Target, a 6-phosphogluconate dehydrogenase NADP-binding domain-containing protein from Pseudomonadota: MTTVAFIGLGNMGGPMAANLAKAGFTLRAFDLSQEALDVAKSNGCEVAFSAQEAATDADFVISMLPAGKHVRGLYVEGETPLFDVIKQSALVIDCSTIDADTARSVAAAGAEKGIGFVDAPVSGG

Starting design, a 63-residue minibinder: MLRIEYDEDGFSLVDEDDDEVISRFYKDENGKFMFKSKNTEVEVPLEDAKEGFLALFEAVENQ

The predicted pose of the binder on its target:
């Protein structure tokens, strides 16, 4: 069955992850907020201890973050960028509202690792 | 709300509030299956494009 990692469980992301769990996807959810994780778990998501744990072996990685710096920080920067963990067959879909240059830069970083990345900002942004 | 529009080359996820195309799945002139979004585009296997499109639609349905 399809496993979706969902990173970012704020006002938009929390309900989005819940909808995916209800639709029958296997959801691995992560957020820095324990309250957000508790809500996701109550809605049927499997909660992870880190974004890396959530994204490992996932078929899709969806993110819903506040700004472009968070998207770059998650996927490209730091000691364990998510692109170092995500399997090459996965598709990354970032629903955050970010500028075009950031989206293209992150997509290029993913492509260097053989990982597809698209930006799909949704109506809340 | 979102809707799905079908066209001769594929289908699109459209924001009903402003008719903006959020993402589109299509077959390009070289026969590659492409998942295109606002600023980015990737070649994907057909099944991944379909499932990713449905996941995005399901995530935002009735938001």
């Amino acid at each position: 069955m399809t496993t979706v990692a969902f990173i970012g469980l704020g006002n938009m992301g929390g309900p989005m992850a819940a909808n995916l769990a209800k639709a029958g996807f296997t959801l691995r959810a992560f957020d820095l907020s324990q309250e957000a994780l508790d809500v996701a778990k109550s809605n049927g998501c499997e909660v992870a201890f880190s974004a890396q744990e959530a994204a490992t072996d996932a078929d899709f990685v969806i993110s819903m973050l506040p700004a472009g710096k968070h998207v770059r920080g998650l996927y490209v920067e730091g000691e364990t960028p998510l692109f170092d963990v995500i399997k090459q067959s996965a598709l990354v879909i970032d629903c955050s509202t970010i500028d075009a240059d950031t989206a293209r830069s992150v997509a290029a970083a993913g492509a260097e690792k053989g990982i597809g990345f698209v930006d799909a900002p949704v109506s809340g942004g | 709300m979102l809707r799905i529009e079908y066209d001769e080359d594929g289908f699109s996820l459209v924001d009903e509030d402003d008719d903006e195309v959020i993402s589109r799945f299509y077959k390009d002139e070289n026969g590659k299956f492409m998942f295109k979004s606002k600023n980015t585009e990737v070649e994907v296997p057909l099944e991944d494009a379909k499932e990713g499109f449905l996941a995005l639609f399901e995530a935002v349905e009735n938001q």

The binder's strands and helix cover a hydrophobic surface that includes target Phe60, Leu91, Ile93 and Val118. At one edge, binder residues 37 to 40 hydrogen-bond to target Asp119; at another, the binder's helix ends beside target Met16, Asn19 and Leu20. All structures and binding outcomes here are computed, not measured. Each variant is made from the parent, the best design so far.

Q: Binder Ser37, Asn39 and Thr40 all hydrogen-bond to target Asp119. Is a variant with threonine, aspartate and serine in their respective places a predicted downgrade?

A: Yes, a large one, with no reliable pose. Asp39 may be repelled by the target's aspartate, though its effect is not isolated.

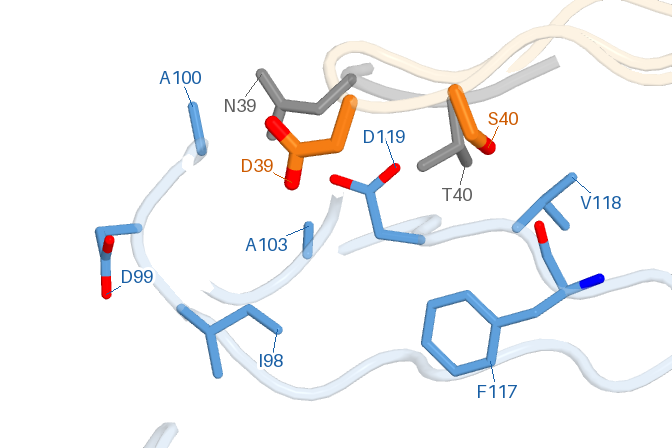
Serine for Thr40 and aspartate for Asn39, overlaid on the parent's pose near target Ala103 and Asp119, with old side chains gray, new ones orange and target residues blue. Throughout, dashed lines are the polar contacts of just the one model drawn; the discussion ignores those that don't recur across predictions.

Q: Binder Lys38 and Asn39 bond to target Asp119, and binder Ala59 rests against target Met16 and Leu20. With histidine, aspartate and glutamine in their respective places, would the binder hold more firmly?

A: No, far less firmly, by prediction, and its placement is uncertain. Charge repulsion at 39 and crowding at 59 are both plausible.

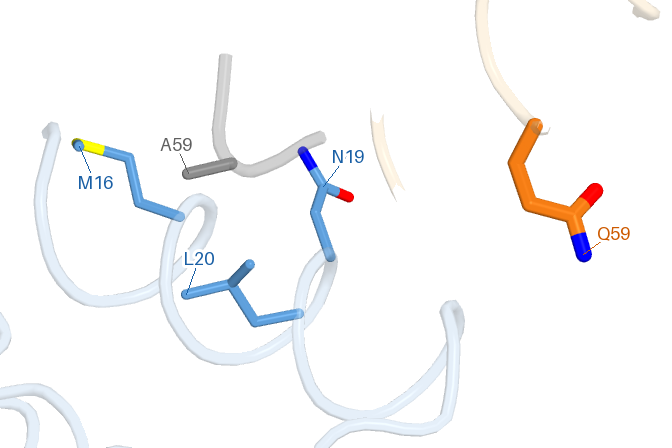
Glutamine for Ala59, overlaid on the parent's pose near target Met16, Asn19 and Leu20.

Q: Binder Ser37 lies along target Val118 to Ala120, while binder Gln63 grazes target Asn19. How does tyrosine in place of Ser37, with phenylalanine in place of Gln63, stack up against the parent?

A: Far behind in predicted binding, without a dependable pose. Tyrosine may not fit where serine bonds to the target, but either edit could be responsible.

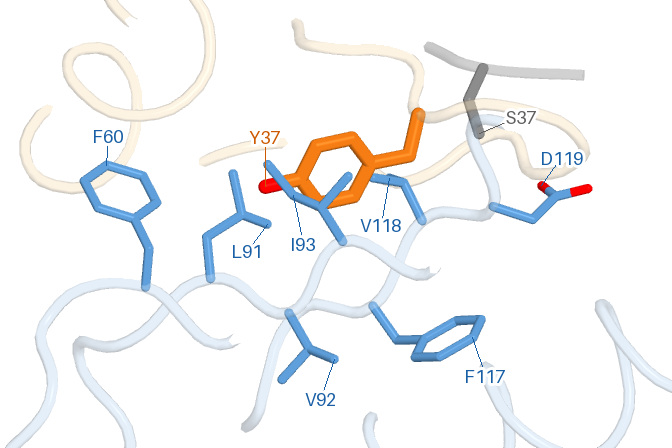
Tyrosine for Ser37, overlaid on the parent's pose near target Ile93, Val118 and Asp119.

Q: Will asparagine in place of Ala59, which touches target Met16 and Leu20, make binding worse?

A: Yes, it is predicted to be far worse, and no clear pose emerges. This hydrophobic spot probably suits a methyl group better than a larger, polar amide.

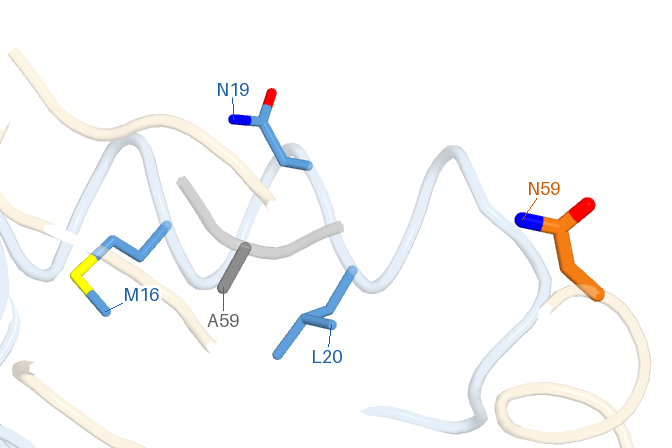
Asparagine for Ala59, overlaid on the parent's pose near target Met16, Asn19 and Leu20.

Q: Binder Thr40 touches target Ala103 and bonds to target Asp119. How does serine in its place alter recognition?

A: Predicted recognition worsens, and the pose becomes uncertain. Serine keeps the hydroxyl but lacks the methyl, which may help with packing or local shape in this parent.

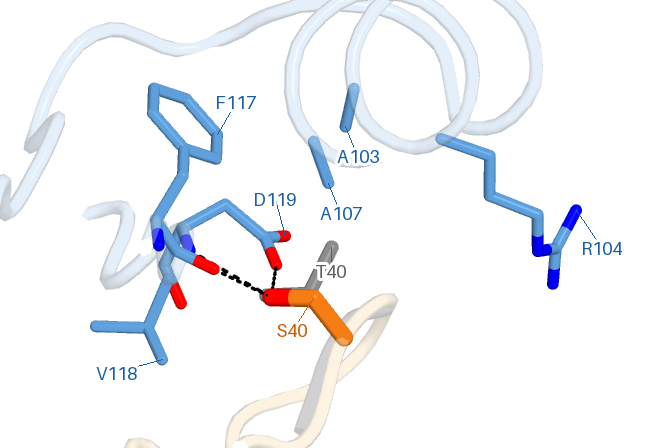
Serine for Thr40, near target Ala103, Val118 and Asp119.

Q: Binder Ile22, Ser37 and Glu58 meet target Ala120, Asp119 and Ala23, respectively. Are leucine, alanine and asparagine in their places a downgrade?

A: Yes, a steep predicted downgrade, with no trustworthy pose. Alanine cannot make serine's side-chain hydrogen bonds, which may account for some of the loss.

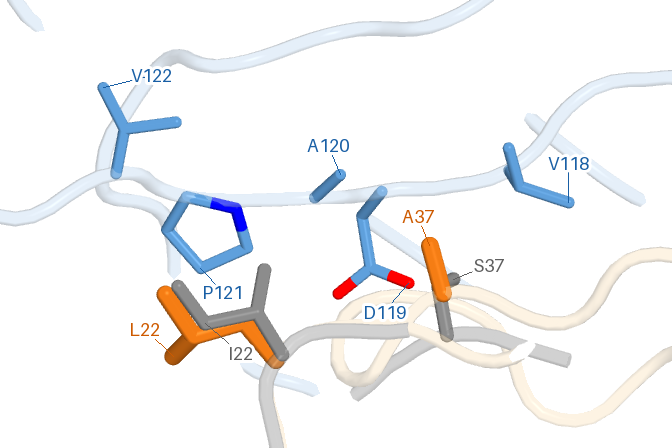
Alanine for Ser37 and leucine for Ile22, overlaid on the parent's pose along target Val118 to Val122.

Q: Binder Val60 touches target Val122, and binder Gln63 hardly reaches target Asn19. With isoleucine in place of each, would the hold be firmer?

A: Yes, it is predicted to be firmer, and this variant becomes the parent. Ile60 keeps the valine's contact, Ile63 lies against target Met12, Pro15 and Met16, and binder Leu54 gains target Phe25. Covering the methionine patch is a likely benefit, although neither edit is tested alone.

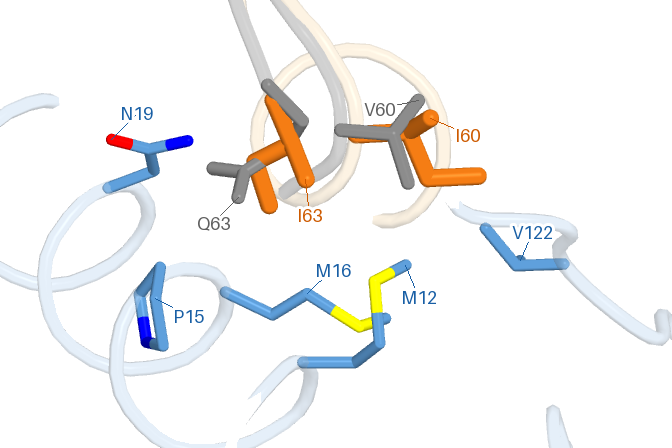
Isoleucines for Val60 and Gln63, near target Met12, Pro15, Met16 and Val122.

Q: Binder Leu56 touches target Ala120, and binder Ile60 touches target Val122. How does phenylalanine in place of Leu56, with threonine in place of Ile60, compare with the parent?

A: It falls far behind in predicted binding and cannot be placed reliably. Added bulk at 56, a hydroxyl at 60, or both may disturb the hydrophobic packing.

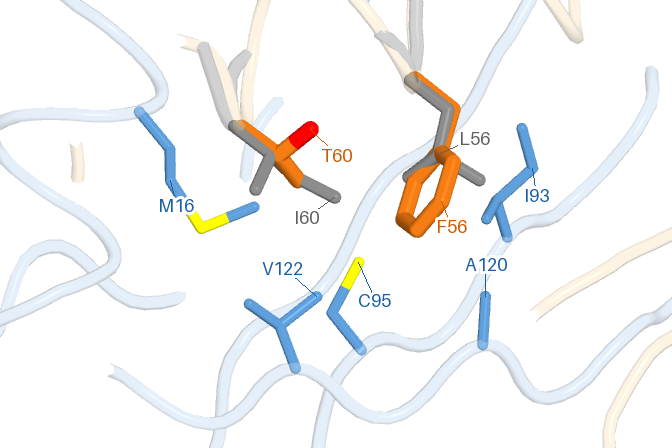
Phenylalanine for Leu56 and threonine for Ile60, near target Ile93, Ala120 and Val122.

Q: Is a variant with tryptophan in place of Ala59, beside target Met16 and Leu20, going to bind worse?

A: Yes, it is expected to. The ring meets target Met12 and Pro15 instead, the binder shifts, and its Phe35 loses target Leu91 and Ile93. Together with the asparagine result, this suggests little spare room at 59.

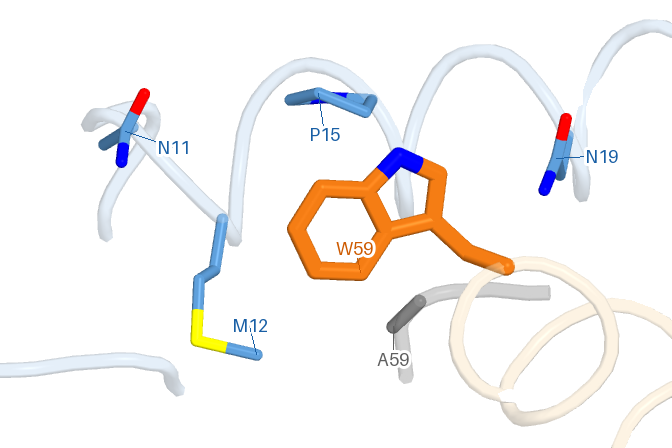
Tryptophan for Ala59 near target Met12 and Pro15, with the parent overlaid on the new pose.

Q: Binder Val42 sits against target Gly116 and Val118. What does phenylalanine in its place do to recognition?

A: Modelled recognition worsens sharply, leaving no convincing pose. The ring is probably too large for a position so close to the target's backbone.

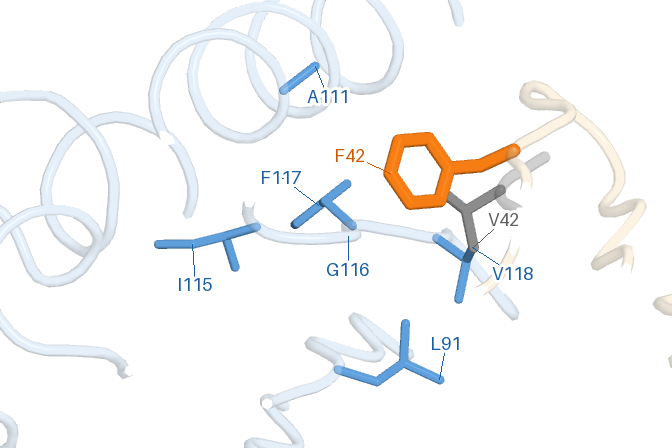
Phenylalanine for Val42, near target Leu91, Gly116 and Val118.

Q: Binder Phe35 covers target Leu91, Ile93 and Val118, and the backbone of binder Glu61 bonds to target Asn19. Is aspartate in place of Phe35, with phenylalanine in place of Glu61, a downgrade?

A: Yes, a large one by prediction, with the pose unresolved. Burying a charge against hydrophobic residues is the likeliest cost, though the second edit may contribute.

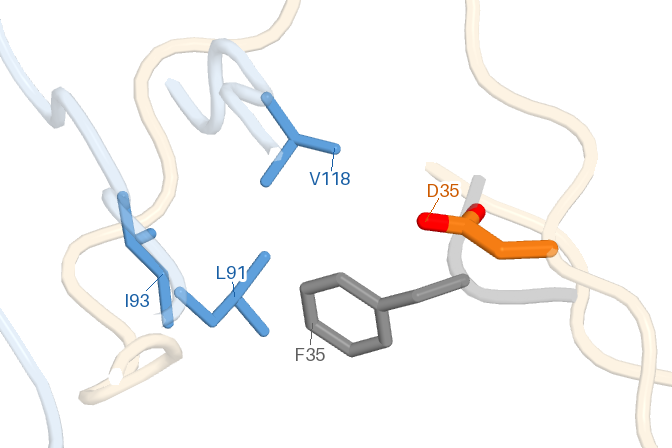
Aspartate for Phe35, overlaid on the parent's pose near target Leu91, Ile93 and Val118.

Q: Binder Ile22 touches target Ala120, and binder Ile63 covers target Met12, Pro15 and Met16. Would leucine in place of Ile22 and methionine in place of Ile63 give a firmer hold?

A: No, the predicted hold is weaker. Leu22 moves to target Ser123 and Gly124, Met63 misses target Pro15, and the shifted binder's Phe35 leaves target Leu91 and Ile93. Isoleucine's branching may fit better at one or both positions.

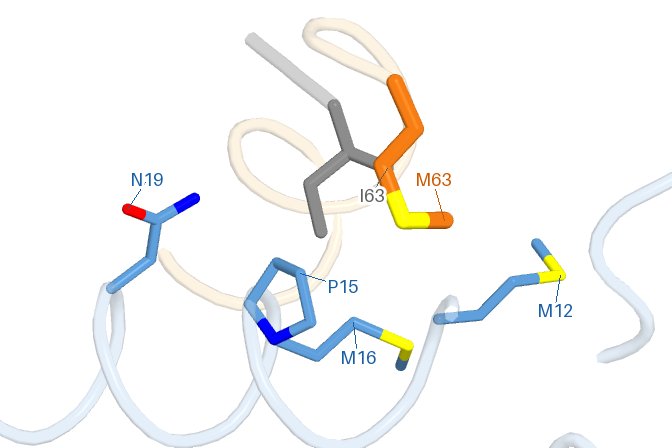
Methionine for Ile63, near target Met12, Pro15 and Met16.

Q: Binder Leu56 contacts target Ala120, and binder Glu61 bonds through its backbone to target Asn19. Where does a variant with phenylalanine and arginine in their respective places stand?

A: Behind the parent in predicted binding. Phe56 adds target Ile62, Ile93 and Cys95, but Arg61 has no lasting contact and binder Phe35 loses target Leu91 and Ile93. The new packing may come at the expense of the old.

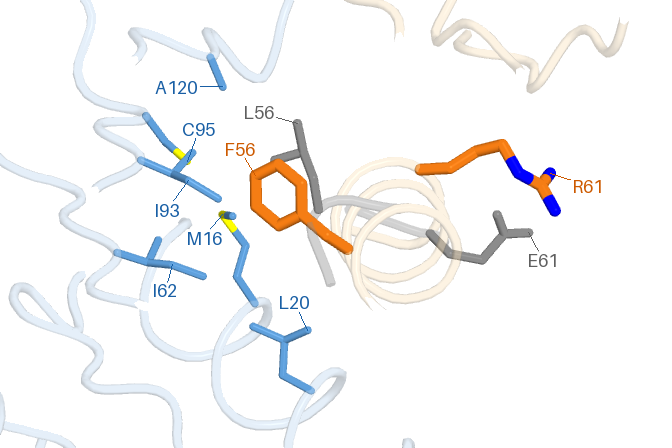
Phenylalanine for Leu56 and arginine for Glu61, with target Ile62, Ile93, Cys95 and Ala120.

Q: Binder Gly52 only brushes target Phe60 and Ile93. Will valine in its place bind worse?

A: No, it is predicted to bind better, and the edit is carried forward. Val52 nestles against target Phe25 and Phe60, probably filling space that glycine leaves empty. The binder also shifts: its Ile22 gains target Pro121, Ser123 and Gly124, while its Phe35 loses target Leu91 and Ile93, so that loss alone does not decide an outcome.

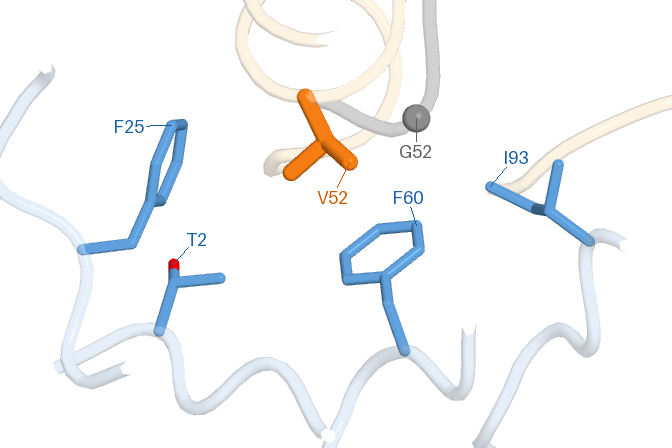
Valine for Gly52, near target Phe25, Phe60 and Ile93.

Q: Binder Leu2 skims target Val122, binder Thr40 bonds to target Asp119, and binder Phe53 now covers target Leu91, Ile93 and Val118. How do serine, asparagine and valine in their respective places alter recognition?

A: Predicted recognition improves greatly, making this the parent. Ser2 has no stable contact, while Asn40 touches target Ala107 and bonds to the backbone of target Phe117. Val53 scarcely reaches the target, and binder Phe35 regains target Leu91. Shrinking residue 53 may let that ring settle back, but no single edit can be credited.

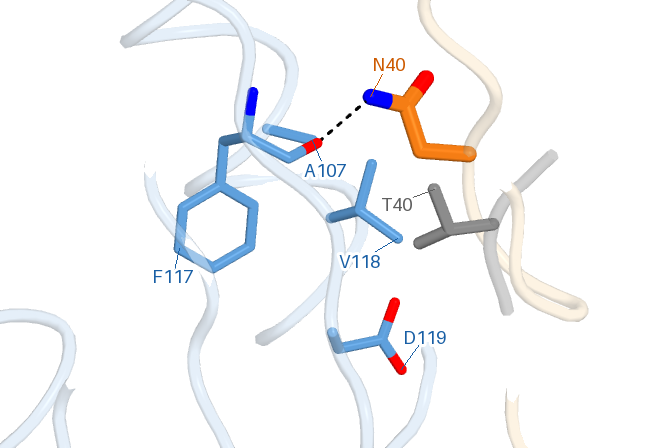
Asparagine for Thr40, near target Ala107, Phe117 and Asp119.

Q: Binder Ala49 rests on target Phe60. Should arginine in its place count as a downgrade?

A: Yes, a large predicted one. Arg49 keeps that contact and bonds to the backbone of target Ser89, while binder Asn39 loses target Arg104. These changes do not readily explain so large a drop.

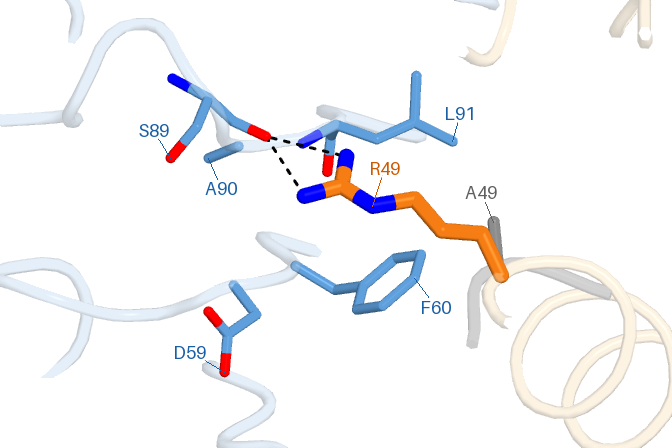
Arginine for Ala49, near target Asp59, Phe60 and Ser89.

The best design carries Ser2, Asn40, Val52, Val53, Ile60 and Ile63, has a confidently modelled interface, and is predicted to bind far better than the start: MSRIEYDEDGFSLVDEDDDEVISRFYKDENGKFMFKSKNNEVEVPLEDAKEVVLALFEAIENI

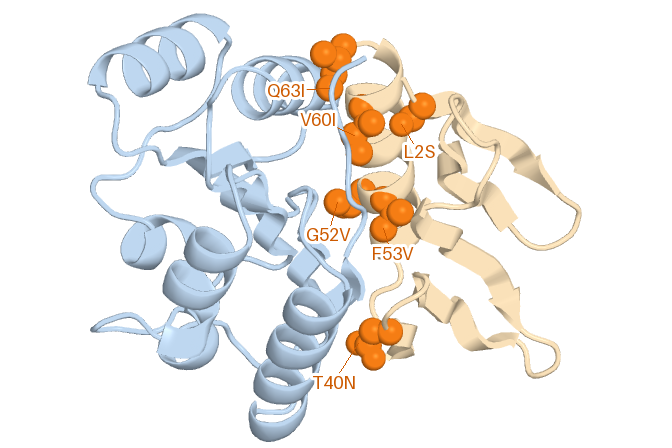
The final complex, with the target pale blue, the binder pale orange and side chains that differ from the start as orange spheres.

The predictions favor a closely fitted hydrophobic face. Binder Phe35 and Leu56 cover the target's strands around Ile93, binder Val52 meets target Phe25 and Phe60, and isoleucines at 60 and 63 reach target Val122 and the methionine patch. At the polar edge, they favor neutral hydrogen-bonding side chains: binder Ser37 and Asn39 for target Asp119, and binder Asn40 for the backbone of target Phe117. That last choice is supported only together with serine at 2 and valine at 53.

They also favor keeping binder Val42, Ala49 and Ala59 small. Extra bulk at those positions is best avoided, as is serine at 40. On the weaker evidence of combined edits, so are aspartate at 35 or 39 and phenylalanine at 56.